Researcher: The target is a carrier domain-containing protein from an unclassified Streptomyces, possibly just one domain of it: MTTTVGREAIEKFVTDALAGLGVDREAITPGAMLDDLEVDSLDLLELCQSIKLELGIPVRPKDFDGLESIAEVLELCARKDGTA
The starting binder is an antibody Fv: VH: EVQLQESGPSLVKPSQTLSLTCSVTGDSVKSHAWSWIRKFPGNKLEYMGYINLYGKTNYHPSLKSRISITRDTSKNQYYLQLNSVTTEDTATYYCARLQGDYWGQGTSVTVSS VL: DIVLTQSPATLSVTPGDSVSLSCRASQSVDLELHWYQQKSHESPRLLIKYATQSLSGIPSRFSGSGSGTDFTLSINSVETEDFGMYFCQQLDDYPFTFGGGTKLEIK

Co-folded model of the target and the binder:
Amino acid sequence: MTTTVGREAIEKFVTDALAGLGVDREAITPGAMLDDLEVDSLDLLELCQSIKLELGIPVRPKDFDGLESIAEVLELCARKDGTA
Amino acid sequence: EVQLQESGPSLVKPSQTLSLTCSVTGDSVKSHAWSWIRKFPGNKLEYMGYINLYGKTNYHPSLKSRISITRDTSKNQYYLQLNSVTTEDTATYYCARLQGDYWGQGTSVTVSS
Amino acid sequence: DIVLTQSPATLSVTPGDSVSLSCRASQSVDLELHWYQQKSHESPRLLIKYATQSLSGIPSRFSGSGSGTDFTLSINSVETEDFGMYFCQQLDDYPFTFGGGTKLEIK
């Protein structure tokens, strides 16, 4: 019935989604900063929507406020996945 | 180029089950979430439900007791099953990628004796 | 369920007019609102995503604004091909409901 997506699946999805937005796949590491990857506000809206709709993880654009790194995005997703 | 095409019967009798297929090309069914939407006479759109990357489904509460959305990733298709139809289920049925960027052409289904 | 109320139900205009279509949500949907056009005998076509974002292949005369509960689709200088139905859809919370639609018709 209801199952979590899991950390590895979240990481793969986020990496693939960012690469699809034009981010260099080799630069997508947990410590990478969103600003350094040139992820703008539209990119974040698309990422957020993709995570919510494709993975079923209940993230919203406001949850991304103040997040600076890939690791923080992944932790947000893992938290929302586990608490759903 | 992503393309979706609905197929199934155009006429179904009341109390029977409506079964529709969405065939997807140019994209993999397992890579996205996919939805079924219907348009009633009078131009009212109803979101029926979706199936996500992992096969998990969500259904409109009013349909939850009689709707099923499934997929076959090997055929690159996903399906709608709507049980116990009435004339109120007469509509044009669309399959669509959940994000709304790709839609099928729609298939008209009439529920009538 | 989040209710989307579109107004007006029908908008009669002459080609060349500029128009605004309203979509109001019963609770905040943040920016998770899309606009669609549906012409007779066609499938819906996504015009605007995330309330304000343009899409490739959509004429620049279409623009969206708003956030939260009040959203507007603007069509600058309506062309004859723009007549048809316009729907908003929220994708903030399930079920992902549609508005009742606005019919844009020739005056």
What does the site look like?

Modeller: It centres on a helical stretch from Leu42 to Leu55, with Phe13, the Asp40 loop and the N-terminus nearby. Binder residues carry HC or LC for heavy or light chain, numbered sequentially along each; unprefixed residues are the target's. All structures and binding changes here are computed, not measured. The starting design has no reliably predicted pose.

Researcher: Does binding survive HC Leu53Phe, in CDR-H2, intact?

Modeller: The leucine has no dependable contacts to begin with. And no, predicted binding weakens. The pose stays uncertain, so contacts cannot explain why. The start remains the incumbent, our best design so far.

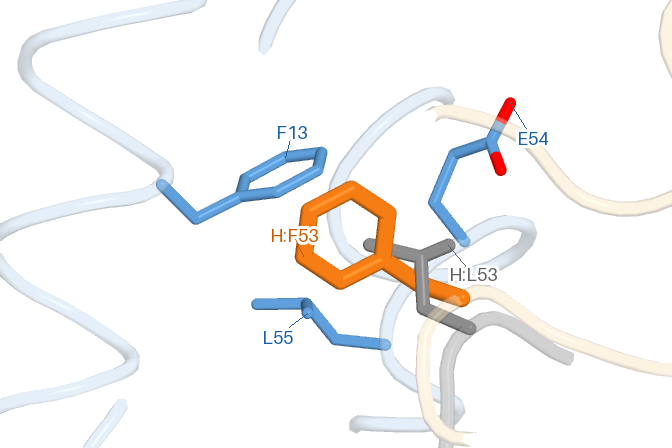
HC Leu53Phe near Phe13, Glu54 and Leu55, with the old side chain gray, the new one orange and target residues blue. Only one of the repeated predictions is pictured each time, with dashes for its possible hydrogen bonds; the text counts only contacts that most of the models share.

Researcher: LC Leu91, in CDR-L3, also lacks definite partners. Does LC Leu91Trp make the association less stable?

Modeller: No, the modelled association becomes far more stable, and this variant is the new incumbent. A credible pose appears, with the tryptophan against Leu53 and its backbone hydrogen-bonded to Lys52. The broad indole ring probably gives that hydrophobic patch an anchor.

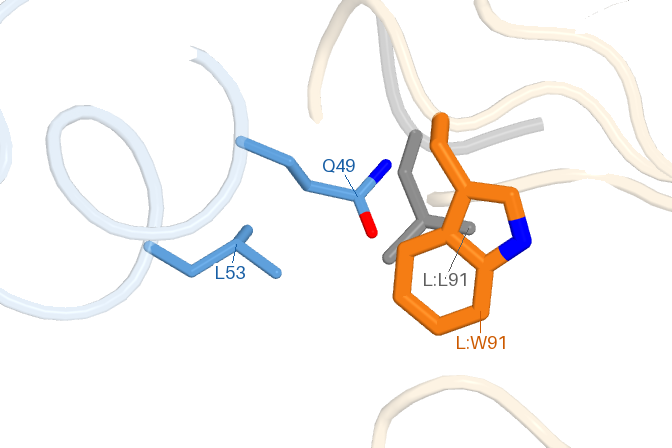
LC Leu91Trp with Gln49 and Leu53.

Researcher: HC Tyr54, in CDR-H2, rests on Phe13 and Glu54. LC Glu32, in CDR-L1, salt-bridges Lys52 and touches Pro61. What's the binding outcome of HC Tyr54Pro + LC Glu32Leu?

Modeller: A predicted improvement, so both are kept. The pose shifts: the proline meets Leu55, and the leucine lies against Leu45 and Gln49. Hydrogen bonds rearrange, with HC Ala33 gaining one to Glu54 and HC Gln99 losing one to Gln49. Better nonpolar packing may outweigh the lost salt bridge, but neither substitution can be credited alone.

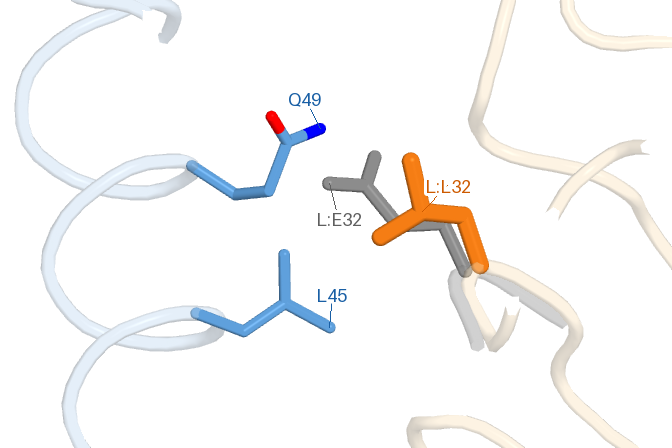
LC Glu32Leu with Leu45 and Gln49, the old binder laid onto the new pose.

Researcher: HC Tyr50 only grazes Leu53, while LC Leu32 has those Leu45 and Gln49 contacts. Does binding survive HC Tyr50Pro + LC Leu32His intact?

Modeller: No, predicted binding weakens sharply, and the incumbent stays. The proline makes no consistent contact, the histidine keeps only Gln49, and LC Leu31 also loses Leu45. New hydrogen bonds elsewhere do not compensate. Uncovering Leu45 could be costly, as could putting proline in a beta strand.

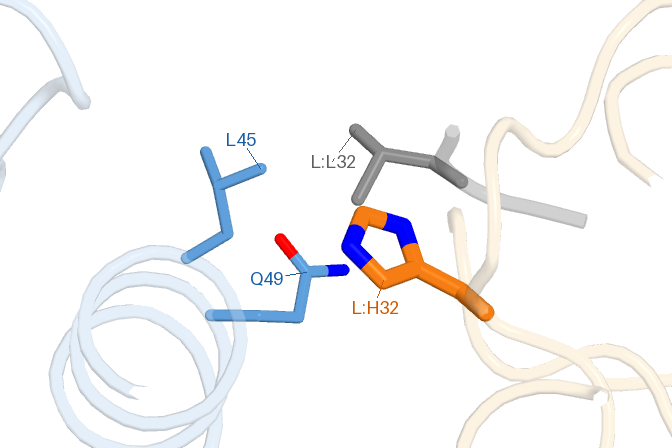
LC Leu32His with Leu45 and Gln49.

Researcher: LC Asp92, in CDR-L3, just brushes Lys52. Does LC Asp92Tyr make the association less stable?

Modeller: No, predicted stability is about the same, so it is not adopted. Tyrosine is equally peripheral, suggesting this position contributes little.

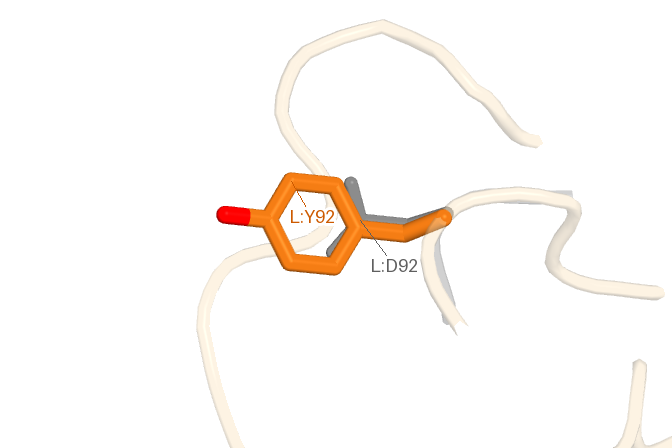
LC Asp92Tyr, with no target residue close enough to draw.

Researcher: HC Leu53 now contacts Phe13, Glu54 and Leu55, with a backbone-to-backbone hydrogen bond to Glu54. Framework residue LC Lys49 salt-bridges Glu46. What's the outcome of HC Leu53Arg + LC Lys49Arg?

Modeller: No meaningful shift in predicted binding, and no new incumbent. Both arginines keep those interactions, though LC Tyr50 loses Gln49. Arginine's aliphatic stem can plausibly stand in for leucine, and its charge for lysine's.

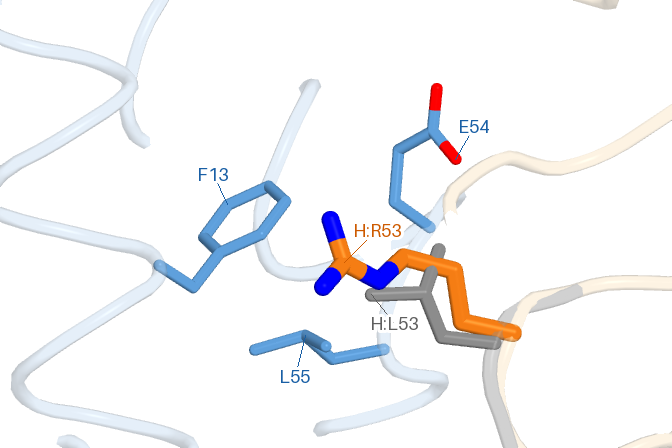
HC Leu53Arg with Phe13, Glu54 and Leu55.

Researcher: LC Gln53, in CDR-L2, leans on Leu42. Does binding survive LC Gln53Arg intact?

Modeller: Yes, and it is predicted to improve, giving a new incumbent. Arginine retains Leu42 and adds salt bridges to Asp40 and Asp43. A long, positive side chain seems well matched to this acidic end of the helix.

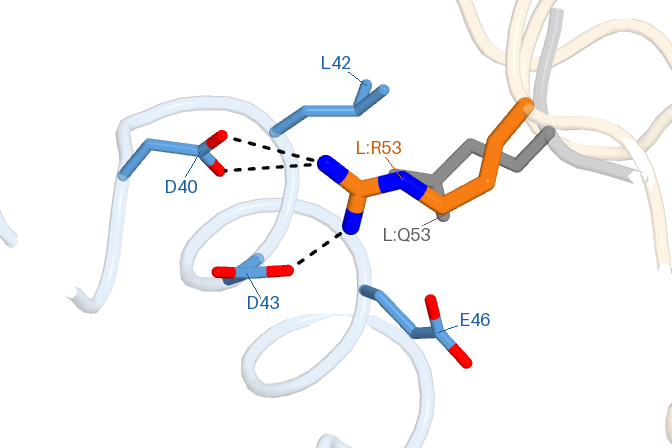
LC Gln53Arg with Asp40, Leu42, Asp43 and Glu46.

Researcher: Those salt bridges are in place, and HC Leu53 still lies against Phe13, Glu54 and Leu55. Does HC Leu53Ile + LC Arg53Gln make the association less stable?

Modeller: No, computed stability is about the same, and the incumbent stands. Isoleucine keeps leucine's contacts, but the salt bridges go, as does a hydrogen bond from HC Asn52 to the Leu53 backbone. The contacts don't explain the tie. Isoleucine may offset the loss, or the arginine's advantage may be modest.

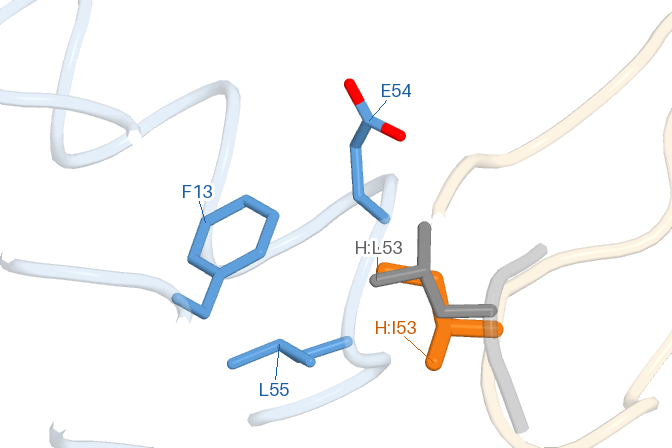
HC Leu53Ile with Phe13, Glu54 and Leu55.

Researcher: HC Leu98, in CDR-H3, sits against Leu53, and LC Thr52, in CDR-L2, skims Leu42. What's the outcome of HC Leu98Arg + LC Thr52Asp?

Modeller: A reduction in predicted binding, so both are dropped. Arginine trades Leu53 for a hydrogen bond to Ser50 and a salt bridge to Glu54, while HC Gln99 loses its bond to Glu54. The aspartate remains marginal. Either a charge beside the hydrophobic patch or an acid near the acidic one could be responsible.

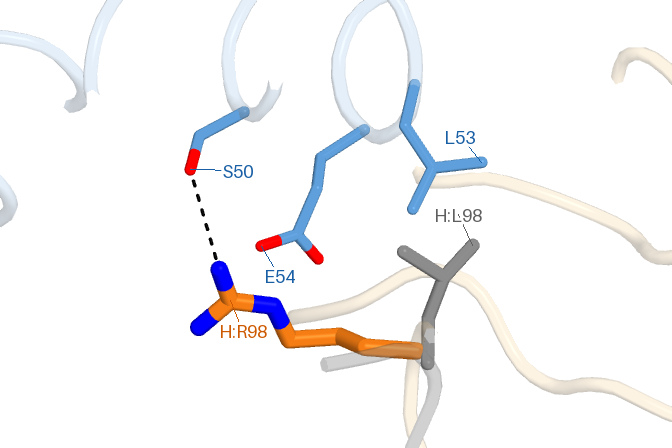
HC Leu98Arg with Ser50, Leu53 and Glu54.

Researcher: LC Lys49 touches Glu46 and pairs with its charge. Does binding survive LC Lys49Arg alone?

Modeller: Yes, intact in the prediction, with no gain to carry forward. Arginine makes the same contacts, so either positive side chain appears to serve.

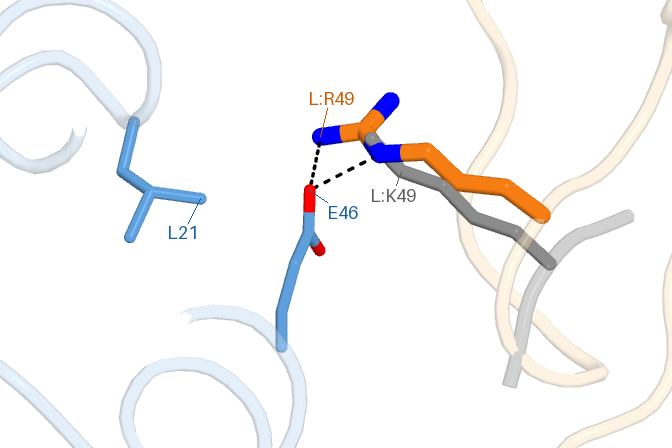
LC Lys49Arg with Leu21 and Glu46.

Researcher: HC Pro54 nestles against Leu55. Does HC Pro54Phe make the association less stable?

Modeller: Yes, the modelled association becomes less stable, so proline stays. Phenylalanine reaches Val5 as well as Leu55, but HC Leu53 loses Leu55 and HC Asn52 loses its hydrogen bond. Compact, rigid proline may position the loop better for its neighbours.

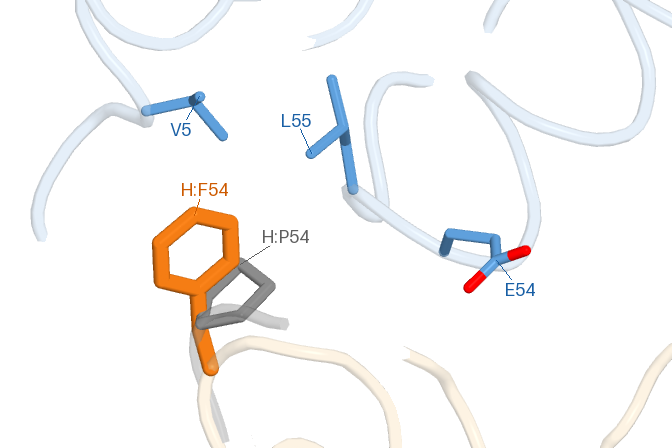
HC Pro54Phe with Val5, Glu54 and Leu55.

Researcher: HC Tyr50 now contacts Leu53, and LC Leu31, in CDR-L1, contacts Leu45. What's the outcome of HC Tyr50Phe + LC Leu31Val?

Modeller: No meaningful predicted shift, so neither is kept. Phenylalanine preserves the Leu53 contact, suggesting the hydroxyl is dispensable. The shorter valine only brushes Leu42 and Leu45, apparently at little cost.

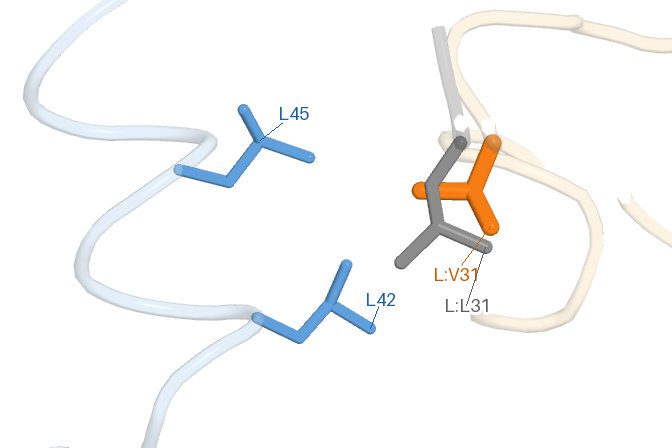
LC Leu31Val with Leu42 and Leu45.

Researcher: LC Arg53 engages Asp40, Asp43 and Leu42, while LC Asp92 hardly reaches Lys52. Does binding survive LC Arg53Lys + LC Asp92Tyr intact?

Modeller: Yes, it is predicted to hold level, leaving the incumbent in place. Lysine keeps Leu42 and pairs with Asp43 and Glu46, while tyrosine stays at the fringe. The acidic cluster seems to offer a positive charge alternative partners.

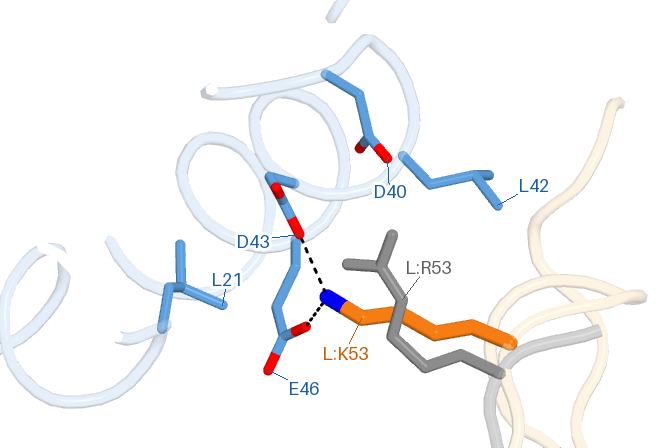
LC Arg53Lys with Asp40, Leu42, Asp43 and Glu46.

Researcher: LC Tyr50, in CDR-L2, spans Leu42, Leu45, Glu46 and Gln49, beside the salt bridges of LC Arg53. Does LC Tyr50Leu + LC Arg53Ile make the association less stable?

Modeller: Yes, predicted stability falls, and the pair is discarded. Leucine reaches only Leu42 and Glu46, and isoleucine keeps Leu42 without salt bridges. LC Trp91 picks up Gln49, but lost helix coverage and lost charge pairing could both weigh more.

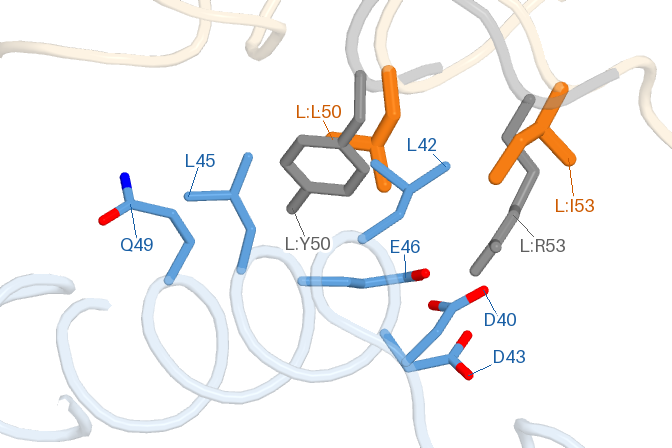
LC Tyr50Leu + LC Arg53Ile with Asp40, Leu42, Asp43, Leu45, Glu46 and Gln49.

Researcher: From that same tyrosine lying across the helix, what's the outcome of LC Tyr50His alone?

Modeller: A reduction in computed binding, so tyrosine stays. Histidine touches and hydrogen-bonds Glu46 but gives up Leu42, Leu45 and Gln49. Together with the leucine variant, this suggests that a large aromatic face matters here.

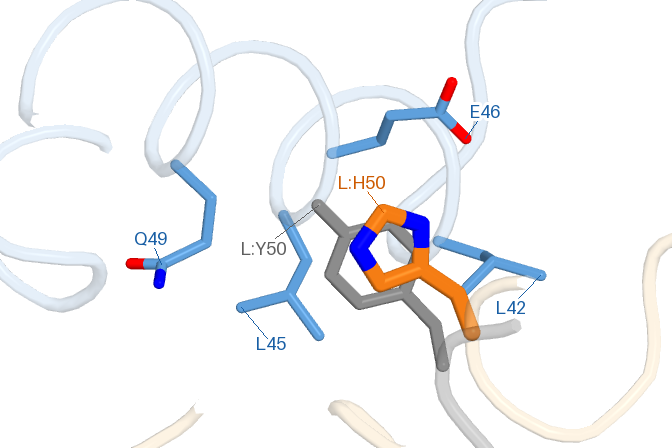
LC Tyr50His with Leu42, Leu45, Glu46 and Gln49.

Researcher: In CDR-H2, HC Leu53 holds Phe13, Glu54 and Leu55, while HC Lys56 has no lasting partner. Does binding survive HC Leu53Ile + HC Lys56Asp intact?

Modeller: Yes, and the prediction improves, making this the incumbent. Isoleucine keeps the old contacts. Aspartate touches Thr2 and hydrogen-bonds Thr3 at both side chain and backbone. HC Pro54 also gains Thr3, though HC Asn52 loses its hydrogen bond. A short carboxylate suits those hydrogen-bond donors, a plausible source of the gain, but neither substitution appears alone in any variant.

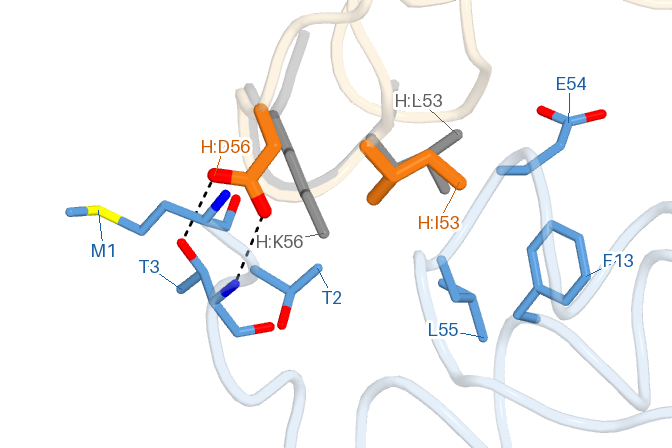
HC Leu53Ile + HC Lys56Asp with Thr2, Thr3, Phe13, Glu54 and Leu55.

Researcher: HC Ile53 inherits those contacts, and HC Pro54 meets Thr3 and Leu55. Does HC Ile53Leu + HC Pro54Tyr make the association less stable?

Modeller: Yes, it is predicted to become less stable, so neither is adopted. The leucine misses Leu55, the tyrosine touches Val5 and Leu55, and HC Asp56 loses Thr2 and Thr3. The resemblance to HC Pro54Phe suggests that a bulky ring here disturbs the loop.

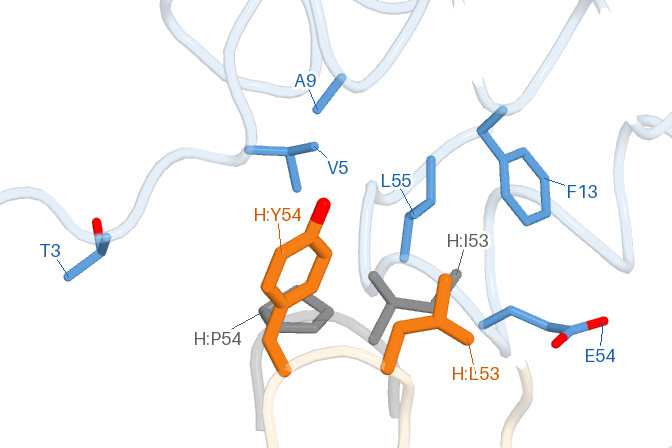
HC Ile53Leu + HC Pro54Tyr with Thr3, Val5, Phe13, Glu54 and Leu55.

Researcher: HC Leu98 still rests against Leu53. What's the outcome of HC Leu98Ala?

Modeller: No meaningful shift in predicted binding, so leucine remains. Alanine still touches Leu53, and HC Gln99 gains that contact as LC Phe96 loses it. Bulk seems unnecessary here.

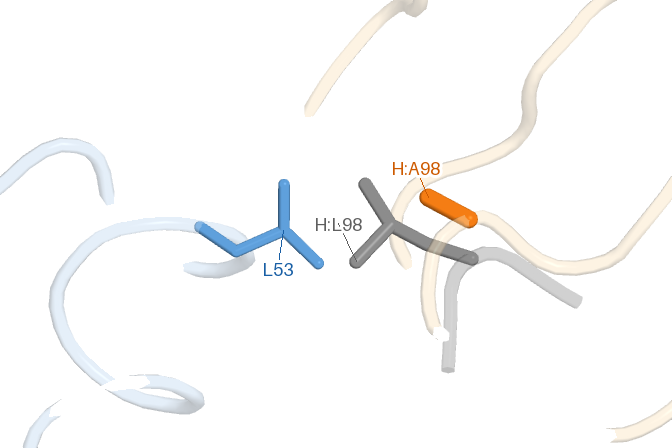
HC Leu98Ala with Leu53.

Researcher: Which design is best overall?

Modeller: The one carrying HC Leu53Ile + HC Tyr54Pro + HC Lys56Asp + LC Glu32Leu + LC Gln53Arg + LC Leu91Trp. Its interface is confidently modelled, and its predicted binding is far better than the start's.
Final sequence: VH: EVQLQESGPSLVKPSQTLSLTCSVTGDSVKSHAWSWIRKFPGNKLEYMGYINIPGDTNYHPSLKSRISITRDTSKNQYYLQLNSVTTEDTATYYCARLQGDYWGQGTSVTVSS VL: DIVLTQSPATLSVTPGDSVSLSCRASQSVDLLLHWYQQKSHESPRLLIKYATRSLSGIPSRFSGSGSGTDFTLSINSVETEDFGMYFCQQWDDYPFTFGGGTKLEIK

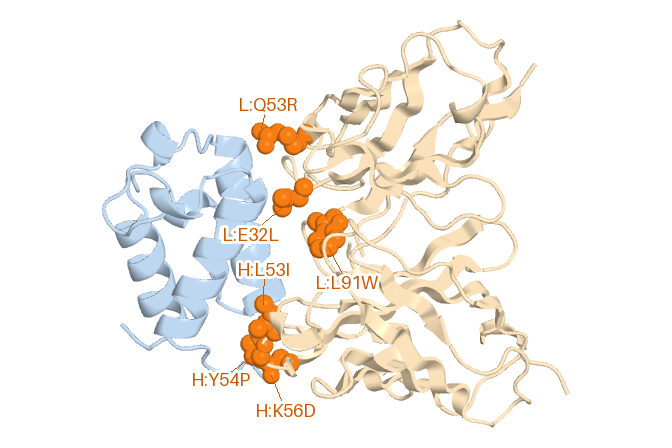
The whole final complex, with the target pale blue, the binder pale orange and side chains that differ from the start as orange spheres.

Researcher: What does this target want from a binder?

Modeller: The predictions favor nonpolar coverage of the helix, flanked by polar partners. LC Trp91, the clearest single gain, covers Leu53 along with LC Phe96 and HC Leu98, and its backbone now bonds to Gln49. LC Tyr50 supplies a broad ring across Leu42 to Gln49, while LC Leu31 and LC Leu32 cover Leu45. Positive side chains at LC 49 and LC 53 match Glu46, Asp40 and Asp43.

On the heavy chain, Glu54 is held by the backbones of HC Ala33 and HC Ile53 and by HC Gln99, which also bonds to Ser50. The predictions favor an aliphatic chain at HC 53, proline at HC 54 and, less certainly, aspartate at HC 56 facing Thr3.

They disfavor aromatic rings at HC 54 and smaller side chains at LC 50. On evidence from paired substitutions only, they also disfavor HC Pro50 with LC His32, and HC Arg98 with LC Asp52. An added hydrogen bond or salt bridge does not reliably improve predicted binding when it costs existing packing.